A minibinder for an Alphaproteobacteria thioesterase

A phenylalanine on a strand of the target, a thioesterase from Alphaproteobacteria, offers an aromatic surface in a site rich in lysines and asparagines. The starting design is a 63-residue minibinder that meets this site with two helices and the loop between them.

Target sequence: MTLNIKKAGLEMVERANSSEKQVFGSFYLSRLLGLNISFKNNKCFVAFNSIPTLFNPQGTLHGGIISTLMDISMGHLFEKEQLAGTTIELKTNFLLPIRTEKIICEGSYIKKGKTISVMEAKLYRNDKKLAAYSTSTWKVFEKN

Starting design: SEEERVRLEDESGPVFLALLFEIAAADSGDPSGEAEVIEEHIAQAFDAYDAWVERELERRRRQ

This is the structural model for those sequences.
């Protein structure tokens, strides 16, 4: 089945422009990508619908988009903790291709430190398989 | 149609997350009400969500 990439792209921008919010949980990039972000039991969940507009030329979801989803799922953990963080390192292993399908990404702490935190993210395809795995290291700051 | 499905799925991410958290809560005996989400719950949520999408598409076509 063929999706209209141009029409989908216009709808993404229209959704992004539907609000002026720039907050955790709802900011322009999150609306542009159609992300749904929620917290449960010290984890952050990002639901996302992969569409051809965001594919690489070989027809699978662009690795940069995958890394962005995983980074968002980990970085949002600071908001829940009333903290701020800056990414020191992000490593993503791309295990399986993602096509037109729903995915969910979960981010969680591996080590919650006072000045350094280490996190991981797991991204699942609609067929329930793990498609990407990320780890990250963050410099932690107190919010002013 | 495929366009209808994509549009519905694009606007119904909150439904997916709600199903996920409901499944985790039902499976857990956590007295605090804070259910741990595990891989099995994620797998079940995908199935439940797909079923919901099919029912919702059928419902919209009959209105």
């Amino acid at each position: 089945m063929t999706l209209n990439i141009k029409k989908a792209g216009l709808e993404m921008v229209e959704r992004a422009n539907s609000s002026e919010k720039q907050v955790f949980g709802s900011f322009y990039l999150s609306r542009l990508l159609g992300l749904n972000i929620s917290f449960k039991n010290n984890k952050c969940f990002v639901a996302f619908n992969s569409i051809p507009t965001l594919f690489n030329p070989q027809g699978t979801l662009h690795g940069g988009i995958i890394s962005t989803l995983m980074d968002i799922s980990m970085g949002h953990l600071f908001e829940k903790e009333q903290l701020a963080g800056t990414t020191i390192e992000l490593k993503t292993n791309f295990l399986l291709p993602i096509r037109t399908e729903k995915i969910i990404c979960e981010g969680s702490y591996i080590k919650k430190g006072k000045t350094i935190s280490v996190m991981e993210a797991k991204l699942y395809r609609n067929d329930k398989k793990l498609a990407a795995y990320s780890t990250s290291t963050w410099k932690v700051f107190e919010k002013n | 149609s495929e366009e209808e499905r994509v549009r519905l799925e694009d606007e119904s991410g909150p439904v997916f997350l709600a199903l996920l958290f409901e499944i985790a809560a039902a499976d857990s005996g956590d007295p605090s009400g804070e259910a741990e989400v595990i891989e099995e719950h994620i797998a079940q949520a995908f199935d439940a969500y797909d079923a919901w999408v099919e029912r919702e598409l059928e419902r919209r076509r009959r209105q």

That phenylalanine is target Phe45, covered at the start by binder Leu20, Phe21 and Val37. All structures and binding changes described here are computed, and none is measured in a laboratory. Each design mutates the best binder so far, called the incumbent.

1. Q: In which direction does predicted binding move with Glu9 to Leu? A: It stays about flat, and the starting design remains the incumbent. In the first helix, Glu9 has a backbone hydrogen bond with target Asn49. Leucine instead rests against Asn49 and makes a backbone hydrogen bond with target Lys102. Binder Asp10 trades its salt bridge with target Arg15 for a hydrogen bond to Asn49, so gains and losses may cancel.

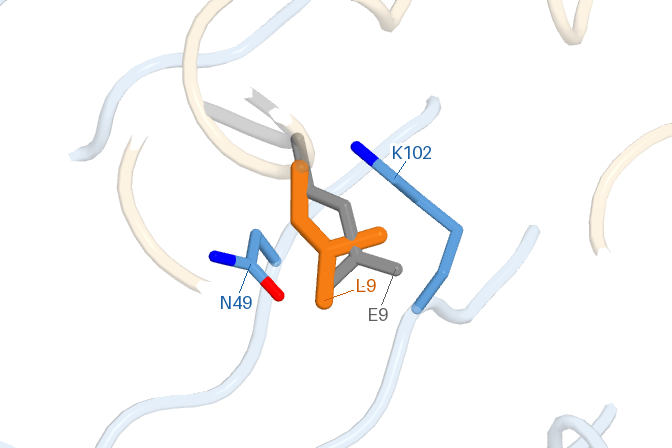
Glu9 to Leu beside target Asn49 and Lys102, with the old side chain gray, the new one orange and target residues blue. Dashes in these pictures mark polar contacts in a single prediction; some don't hold up in repeat predictions, and the text doesn't count them.

2. Q: Could Phe16 to Tyr with Phe21 to Tyr cost the binder some grip? A: Yes, the predicted grip loosens greatly. In the first helix, Phe16 lies against target Lys102 and Ile104, and Phe21 against Ser38, Lys40 and Phe45. The mutant cannot be placed reliably. Burying an added hydroxyl may be costly, though neither mutation is tested alone.

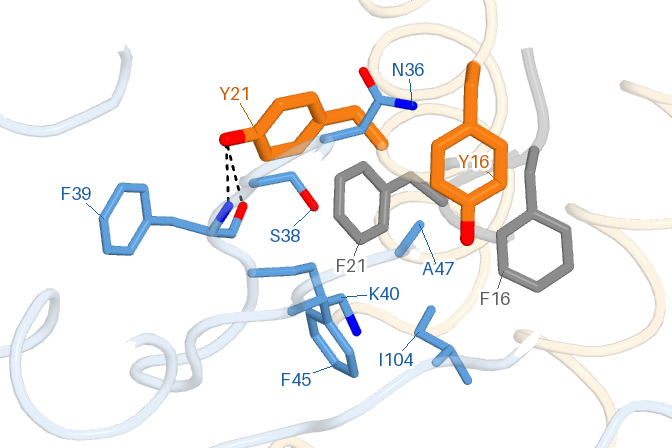
Phe16 to Tyr and Phe21 to Tyr, with target Ser38, Lys40, Phe45 and Ile104.

3. Q: Does Glu9 to Met give the target a stronger partner than the incumbent? A: Yes, a stronger partner is predicted, and Met9 is carried forward. Methionine reproduces leucine's contacts and the Asp10 trade, but also packs against target Glu101 and Lys102. Binder Val6 gains a backbone hydrogen bond to target Asn49. The longer, flexible, uncharged side chain plausibly reaches surface that leucine misses.

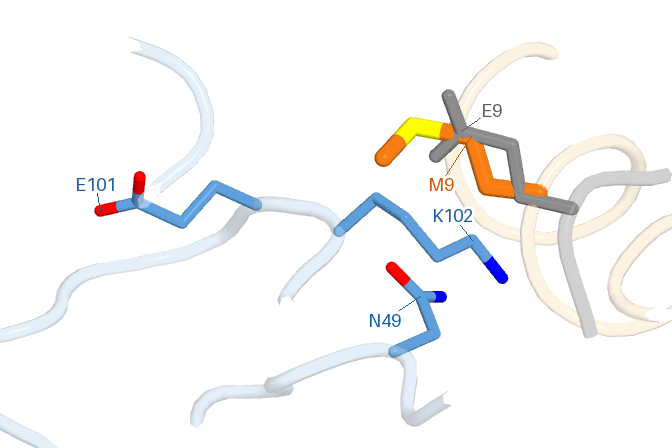
Glu9 to Met, with target Asn49, Glu101 and Lys102.

4. Q: Is Leu17 to Met with Glu34 to Asp affinity-enhancing, affinity-reducing or neutral? A: Neutral by prediction, so the incumbent stays. In the first helix, Met17 keeps leucine's contacts with target Asn36 and Ala47 and adds Ser38, Phe45 and Ile104. In the loop, Asp34 still hydrogen-bonds with target Asn41 and now packs against it. Perhaps offsetting this, binder Phe16 loses contact with target Lys102, and binder Glu39 loses its hydrogen bond to target Tyr124.

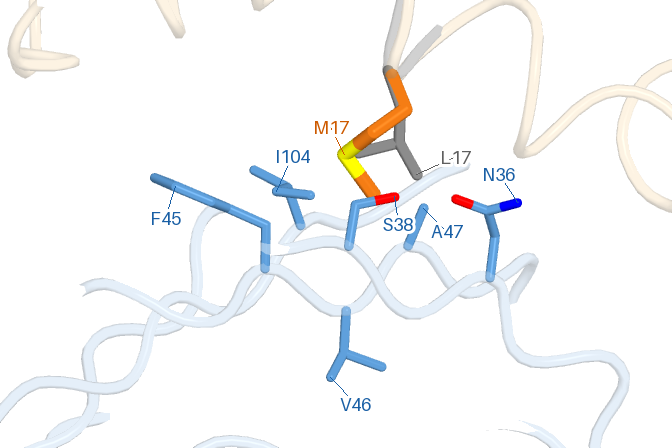
Leu17 to Met in the paired design, with target Asn36, Phe45, Ala47 and Ile104.

5. Q: What does Leu17 to Met alone do to affinity? A: It leaves predicted affinity essentially unchanged and is not kept. Methionine spreads beyond target Asn36 and Ala47 to Ser38, Phe45, Val46 and Ile104. The contacts do not explain why this wider coverage brings no gain.

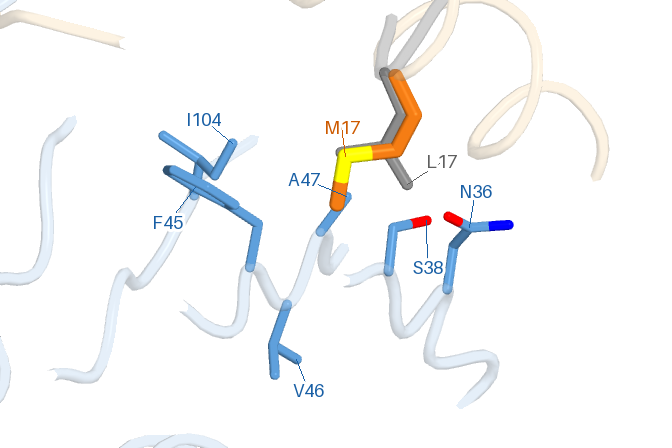
Leu17 to Met, with target Ser38, Phe45, Val46 and Ile104.

6. Q: Is Ala43 to Val with Asp47 to Val predicted to improve on the incumbent? A: No, it is a large step backward. From the second helix, Ala43 touches target Lys128 and Asp47 forms a salt bridge with it. The mutant has no dependable bound arrangement. Losing the charge could matter, as could putting two beta-branched residues into a helix.

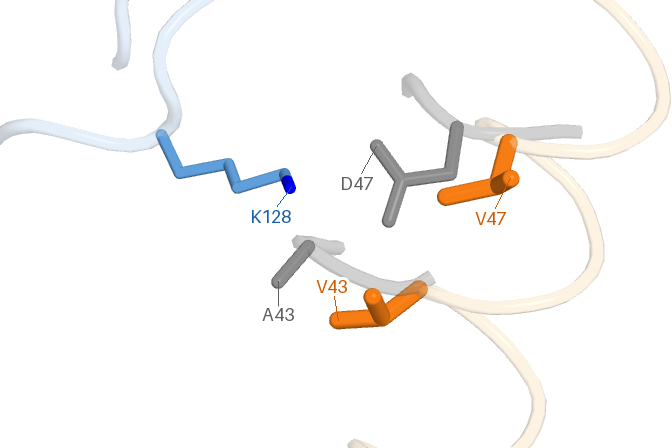
Ala43 to Val and Asp47 to Val, laid onto the earlier design's pose beside target Lys128.

7. Q: Which way does predicted binding move with Asp10 to His and Asp47 to Gln? A: Sharply downward. In the incumbent, Asp10 hydrogen-bonds to target Asn49 and Asp47 pairs with target Lys128. The mutant's contacts are uncertain. As in design 6, the charge at position 47 is gone, which suggests that the salt bridge matters, but His10 could also be responsible.

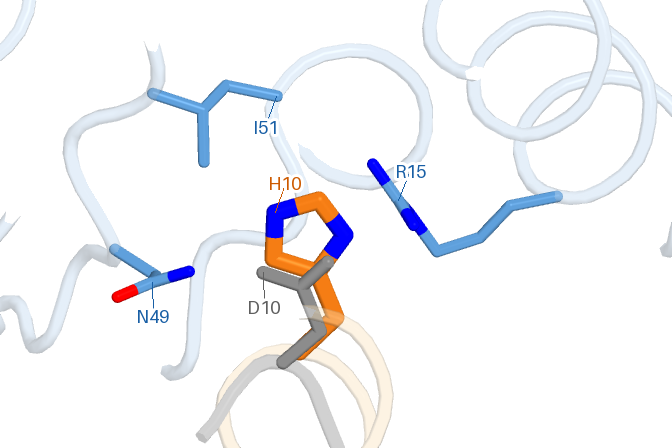
Asp10 to His, with target Arg15, Asn49 and Ile51.

8. Q: Could Gly13 to Asn with Glu34 to Asp cost the binder some grip? A: No, the modelled grip tightens, and both mutations join the incumbent. Gly13, in the first helix, only grazes the target. Asparagine hydrogen-bonds to the backbone of target Gly34 and Ala47, and to Asn36 and Lys102, while Asp34 engages target Asn41. Binder Val6 and Glu39 lose their hydrogen bonds to the target. Since Asp34 brings no evident gain in design 4, Asn13 filling a polar gap is the likelier explanation, though it is not tested alone.

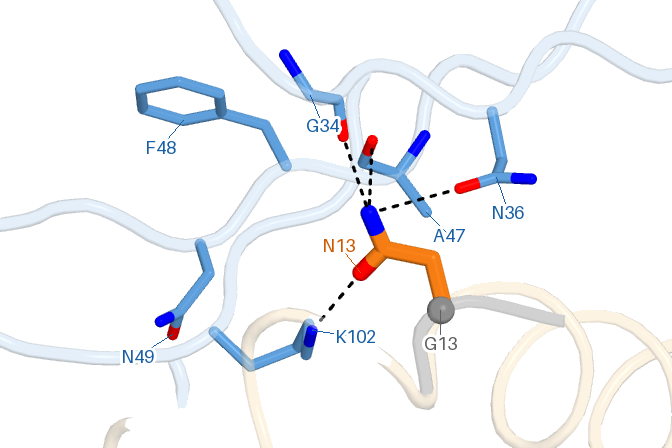
Gly13 to Asn, with target Gly34, Asn36, Ala47 and Lys102.

9. Q: Does Leu20 to Gln with Glu36 to Ala give the target a stronger partner? A: No, a far weaker one is predicted. Leu20, in the first helix, sits against target Phe45, whereas loop residue Glu36 by now only brushes target Asn41. No trustworthy complex emerges for the mutant. A polar amide may suit the aromatic ring poorly, but the two effects cannot be separated.

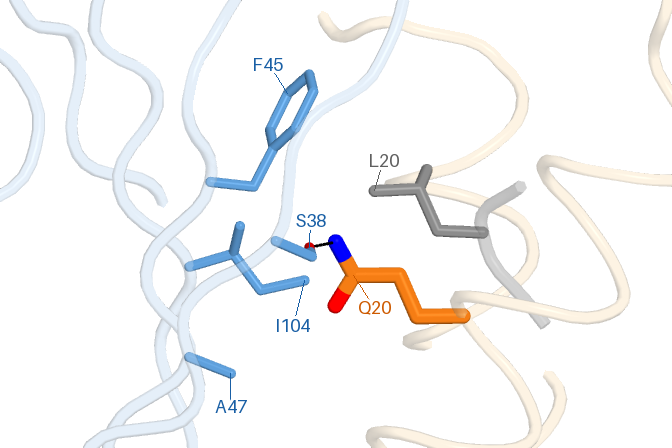
Leu20 to Gln, with target Ser38, Phe45, Ala47 and Ile104.

10. Q: Does Arg7 to Phe count as affinity-enhancing, affinity-reducing or neutral? A: Strongly affinity-reducing, as computed. Arg7, in the first helix, lies near the like charge of target Lys7, but also forms a salt bridge with target Glu11. The mutant's placement is unclear. Phenylalanine cannot pair with glutamate, and that loss may outweigh any relief from repulsion.

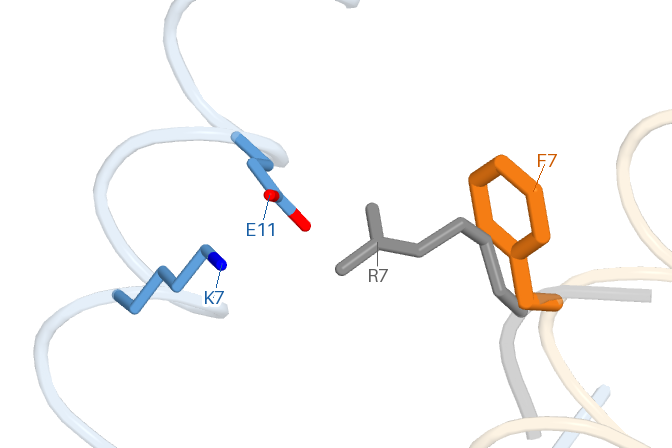
Arg7 to Phe, laid onto the earlier design's pose near target Lys7 and Glu11.

11. Q: What do Glu36 to Asn and Phe46 to Leu together do to affinity? A: They lower predicted affinity greatly. Glu36 has little contact, but Phe46, in the second helix, nestles among target Lys102, Ile103, Ile104, Tyr124, Arg125 and Asn126. The mutant finds no convincing fit. Leucine may underfill that space, although both designs that change Glu36 fare badly, so a role for it remains possible.

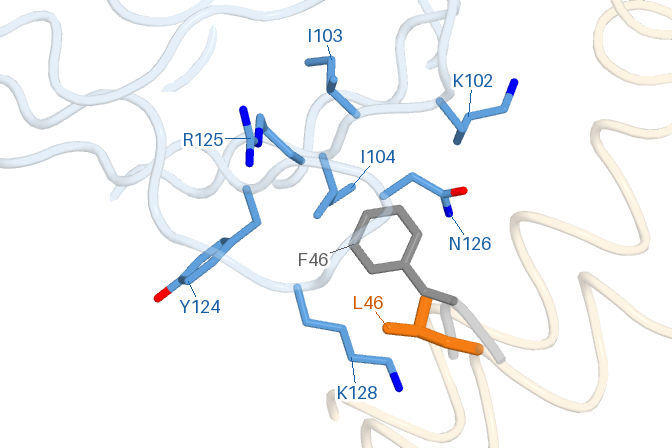
Phe46 to Leu, laid onto the earlier design's pose among target Lys102, Ile104, Tyr124 and Asn126.

12. Q: Is Ile38 to Thr predicted to be an improvement? A: No, it is roughly equal, and Ile38 stays. Neither side chain at this loop position touches the target steadily, which probably explains the tolerance. Elsewhere, binder Asn13 exchanges contact with target Asn36 for Phe48, and binder Val37 loses its backbone hydrogen bond to target Lys43.

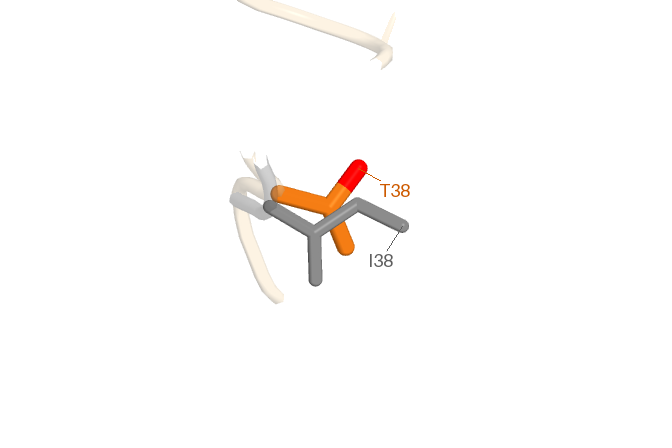
Ile38 to Thr, with no target residue close enough to be drawn.

13. Q: Where does predicted binding go with Met9 to Tyr and Ala43 to Pro? A: Steeply downward. Met9 lies along target Asn49, Glu101 and Lys102, and Ala43 meets target Lys128. The new contacts cannot be read with confidence. Proline may disrupt the second helix, tyrosine may be too bulky, or both.

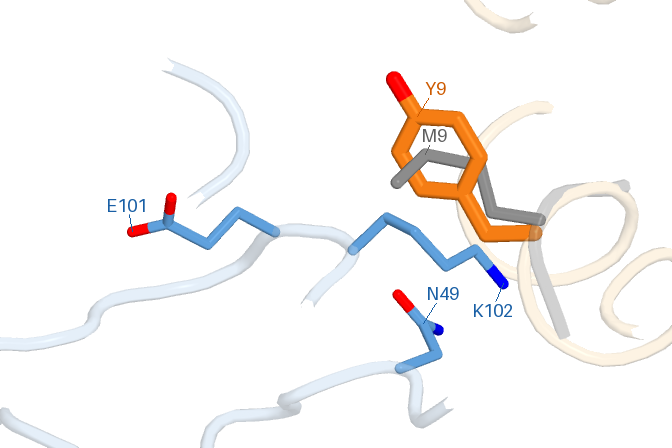
Met9 to Tyr, with target Asn49, Glu101 and Lys102.

14. Q: Could Met9 to Arg cost the binder some grip? A: Yes, the predicted grip loosens. Arginine keeps the backbone hydrogen bond to target Lys102 but loses the packing against Asn49, Glu101 and Lys102, and forms no salt bridge with Glu101. Length alone appears insufficient, and a charged tip may settle poorly beside the lysine.

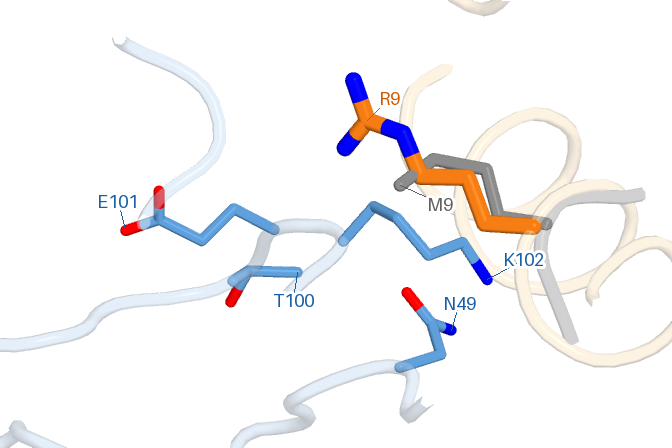
Met9 to Arg, with target Asn49, Thr100, Glu101 and Lys102.

15. Q: Does Pro14 to Gly with Leu17 to Met give the target a stronger partner? A: Yes, by prediction, and both mutations are kept. In the first helix, Gly14 gives up most of proline's contact with target Asn36, while Met17 covers the same broad patch as in design 5. Binder Asn13 leaves Asn36 to pack against target Phe48 and hydrogen-bond to its backbone. Binder Phe21 gains target Phe39, and binder Val37 loses its bond to target Lys43. Met17 is neutral in design 5, so it may need Gly14 or Asn13 beside it, or removing proline may itself help.

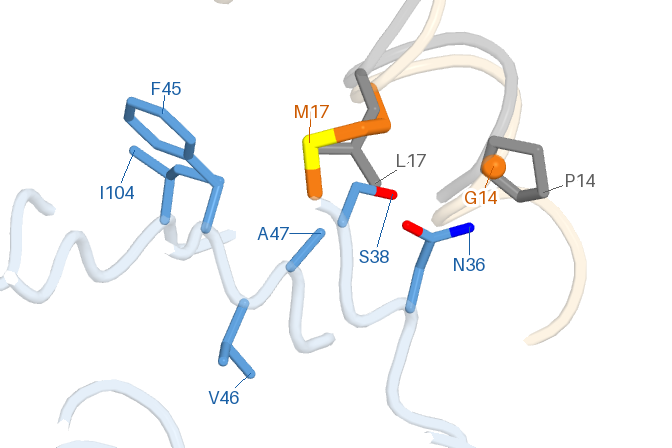
Pro14 to Gly and Leu17 to Met, with target Asn36, Phe45, Ala47 and Ile104.

16. Q: Is Phe16 to Glu affinity-enhancing, affinity-reducing or neutral? A: Affinity-reducing, by a wide predicted margin. Phe16 covers target Lys102 and Ile104, and the mutant has no reliable position on the target. Although glutamate could in principle pair with lysine, this spot appears to need nonpolar packing.

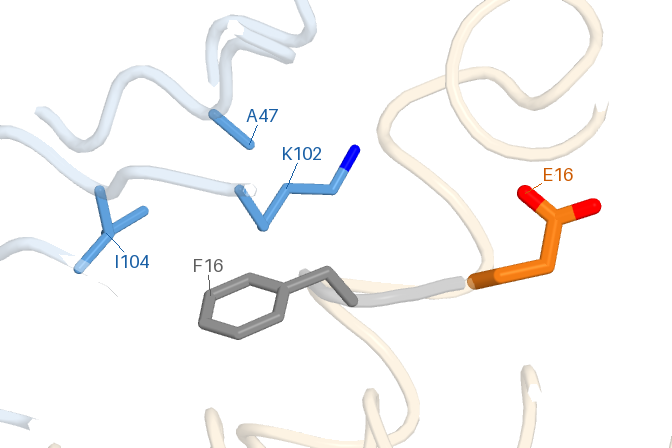
Phe16 to Glu, laid onto the earlier design's pose beside target Ala47, Lys102 and Ile104.

The best overall is design 15, which carries Glu9 to Met, Gly13 to Asn, Pro14 to Gly, Leu17 to Met and Glu34 to Asp. It is predicted to bind far better than the starting design, with a confidently modelled interface.

Final design: SEEERVRLMDESNGVFMALLFEIAAADSGDPSGDAEVIEEHIAQAFDAYDAWVERELERRRRQ

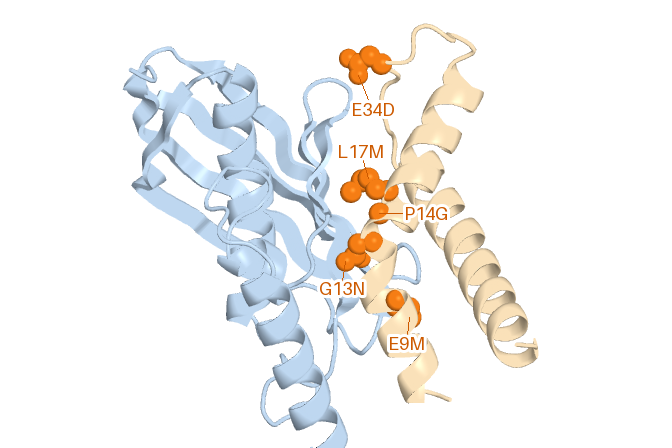
The final complex, with the target pale blue, the binder pale orange and the side chains that differ from the start as orange spheres.

Against this target, the predictions favor a nonpolar core. Binder Phe16, Met17, Leu20, Phe21 and Val37 cover the patch around target Phe45 and Ile104, while binder Ile42 and Phe46 meet target Tyr124. At binder position 9, methionine does better than glutamate, leucine or arginine, and provides the only gain traced to a single mutation.

Around that core, the favored design has matched polar partners: binder Asn13 with the target's backbone and Lys102, binder Asp10 and Asp34 with target Asn49 and Asn41, and binder Arg7 and Asp47 in salt bridges with target Glu11 and Lys128. Gly14 and Met17 are best kept together, while position 38 tolerates threonine. The predictions argue against charge at binder positions 9 and 16 and against phenylalanine at 7. Less certainly, because the mutations come in pairs, they also disfavor making the core more polar, shrinking Phe46, removing the charge of Asp47 or putting proline in the second helix.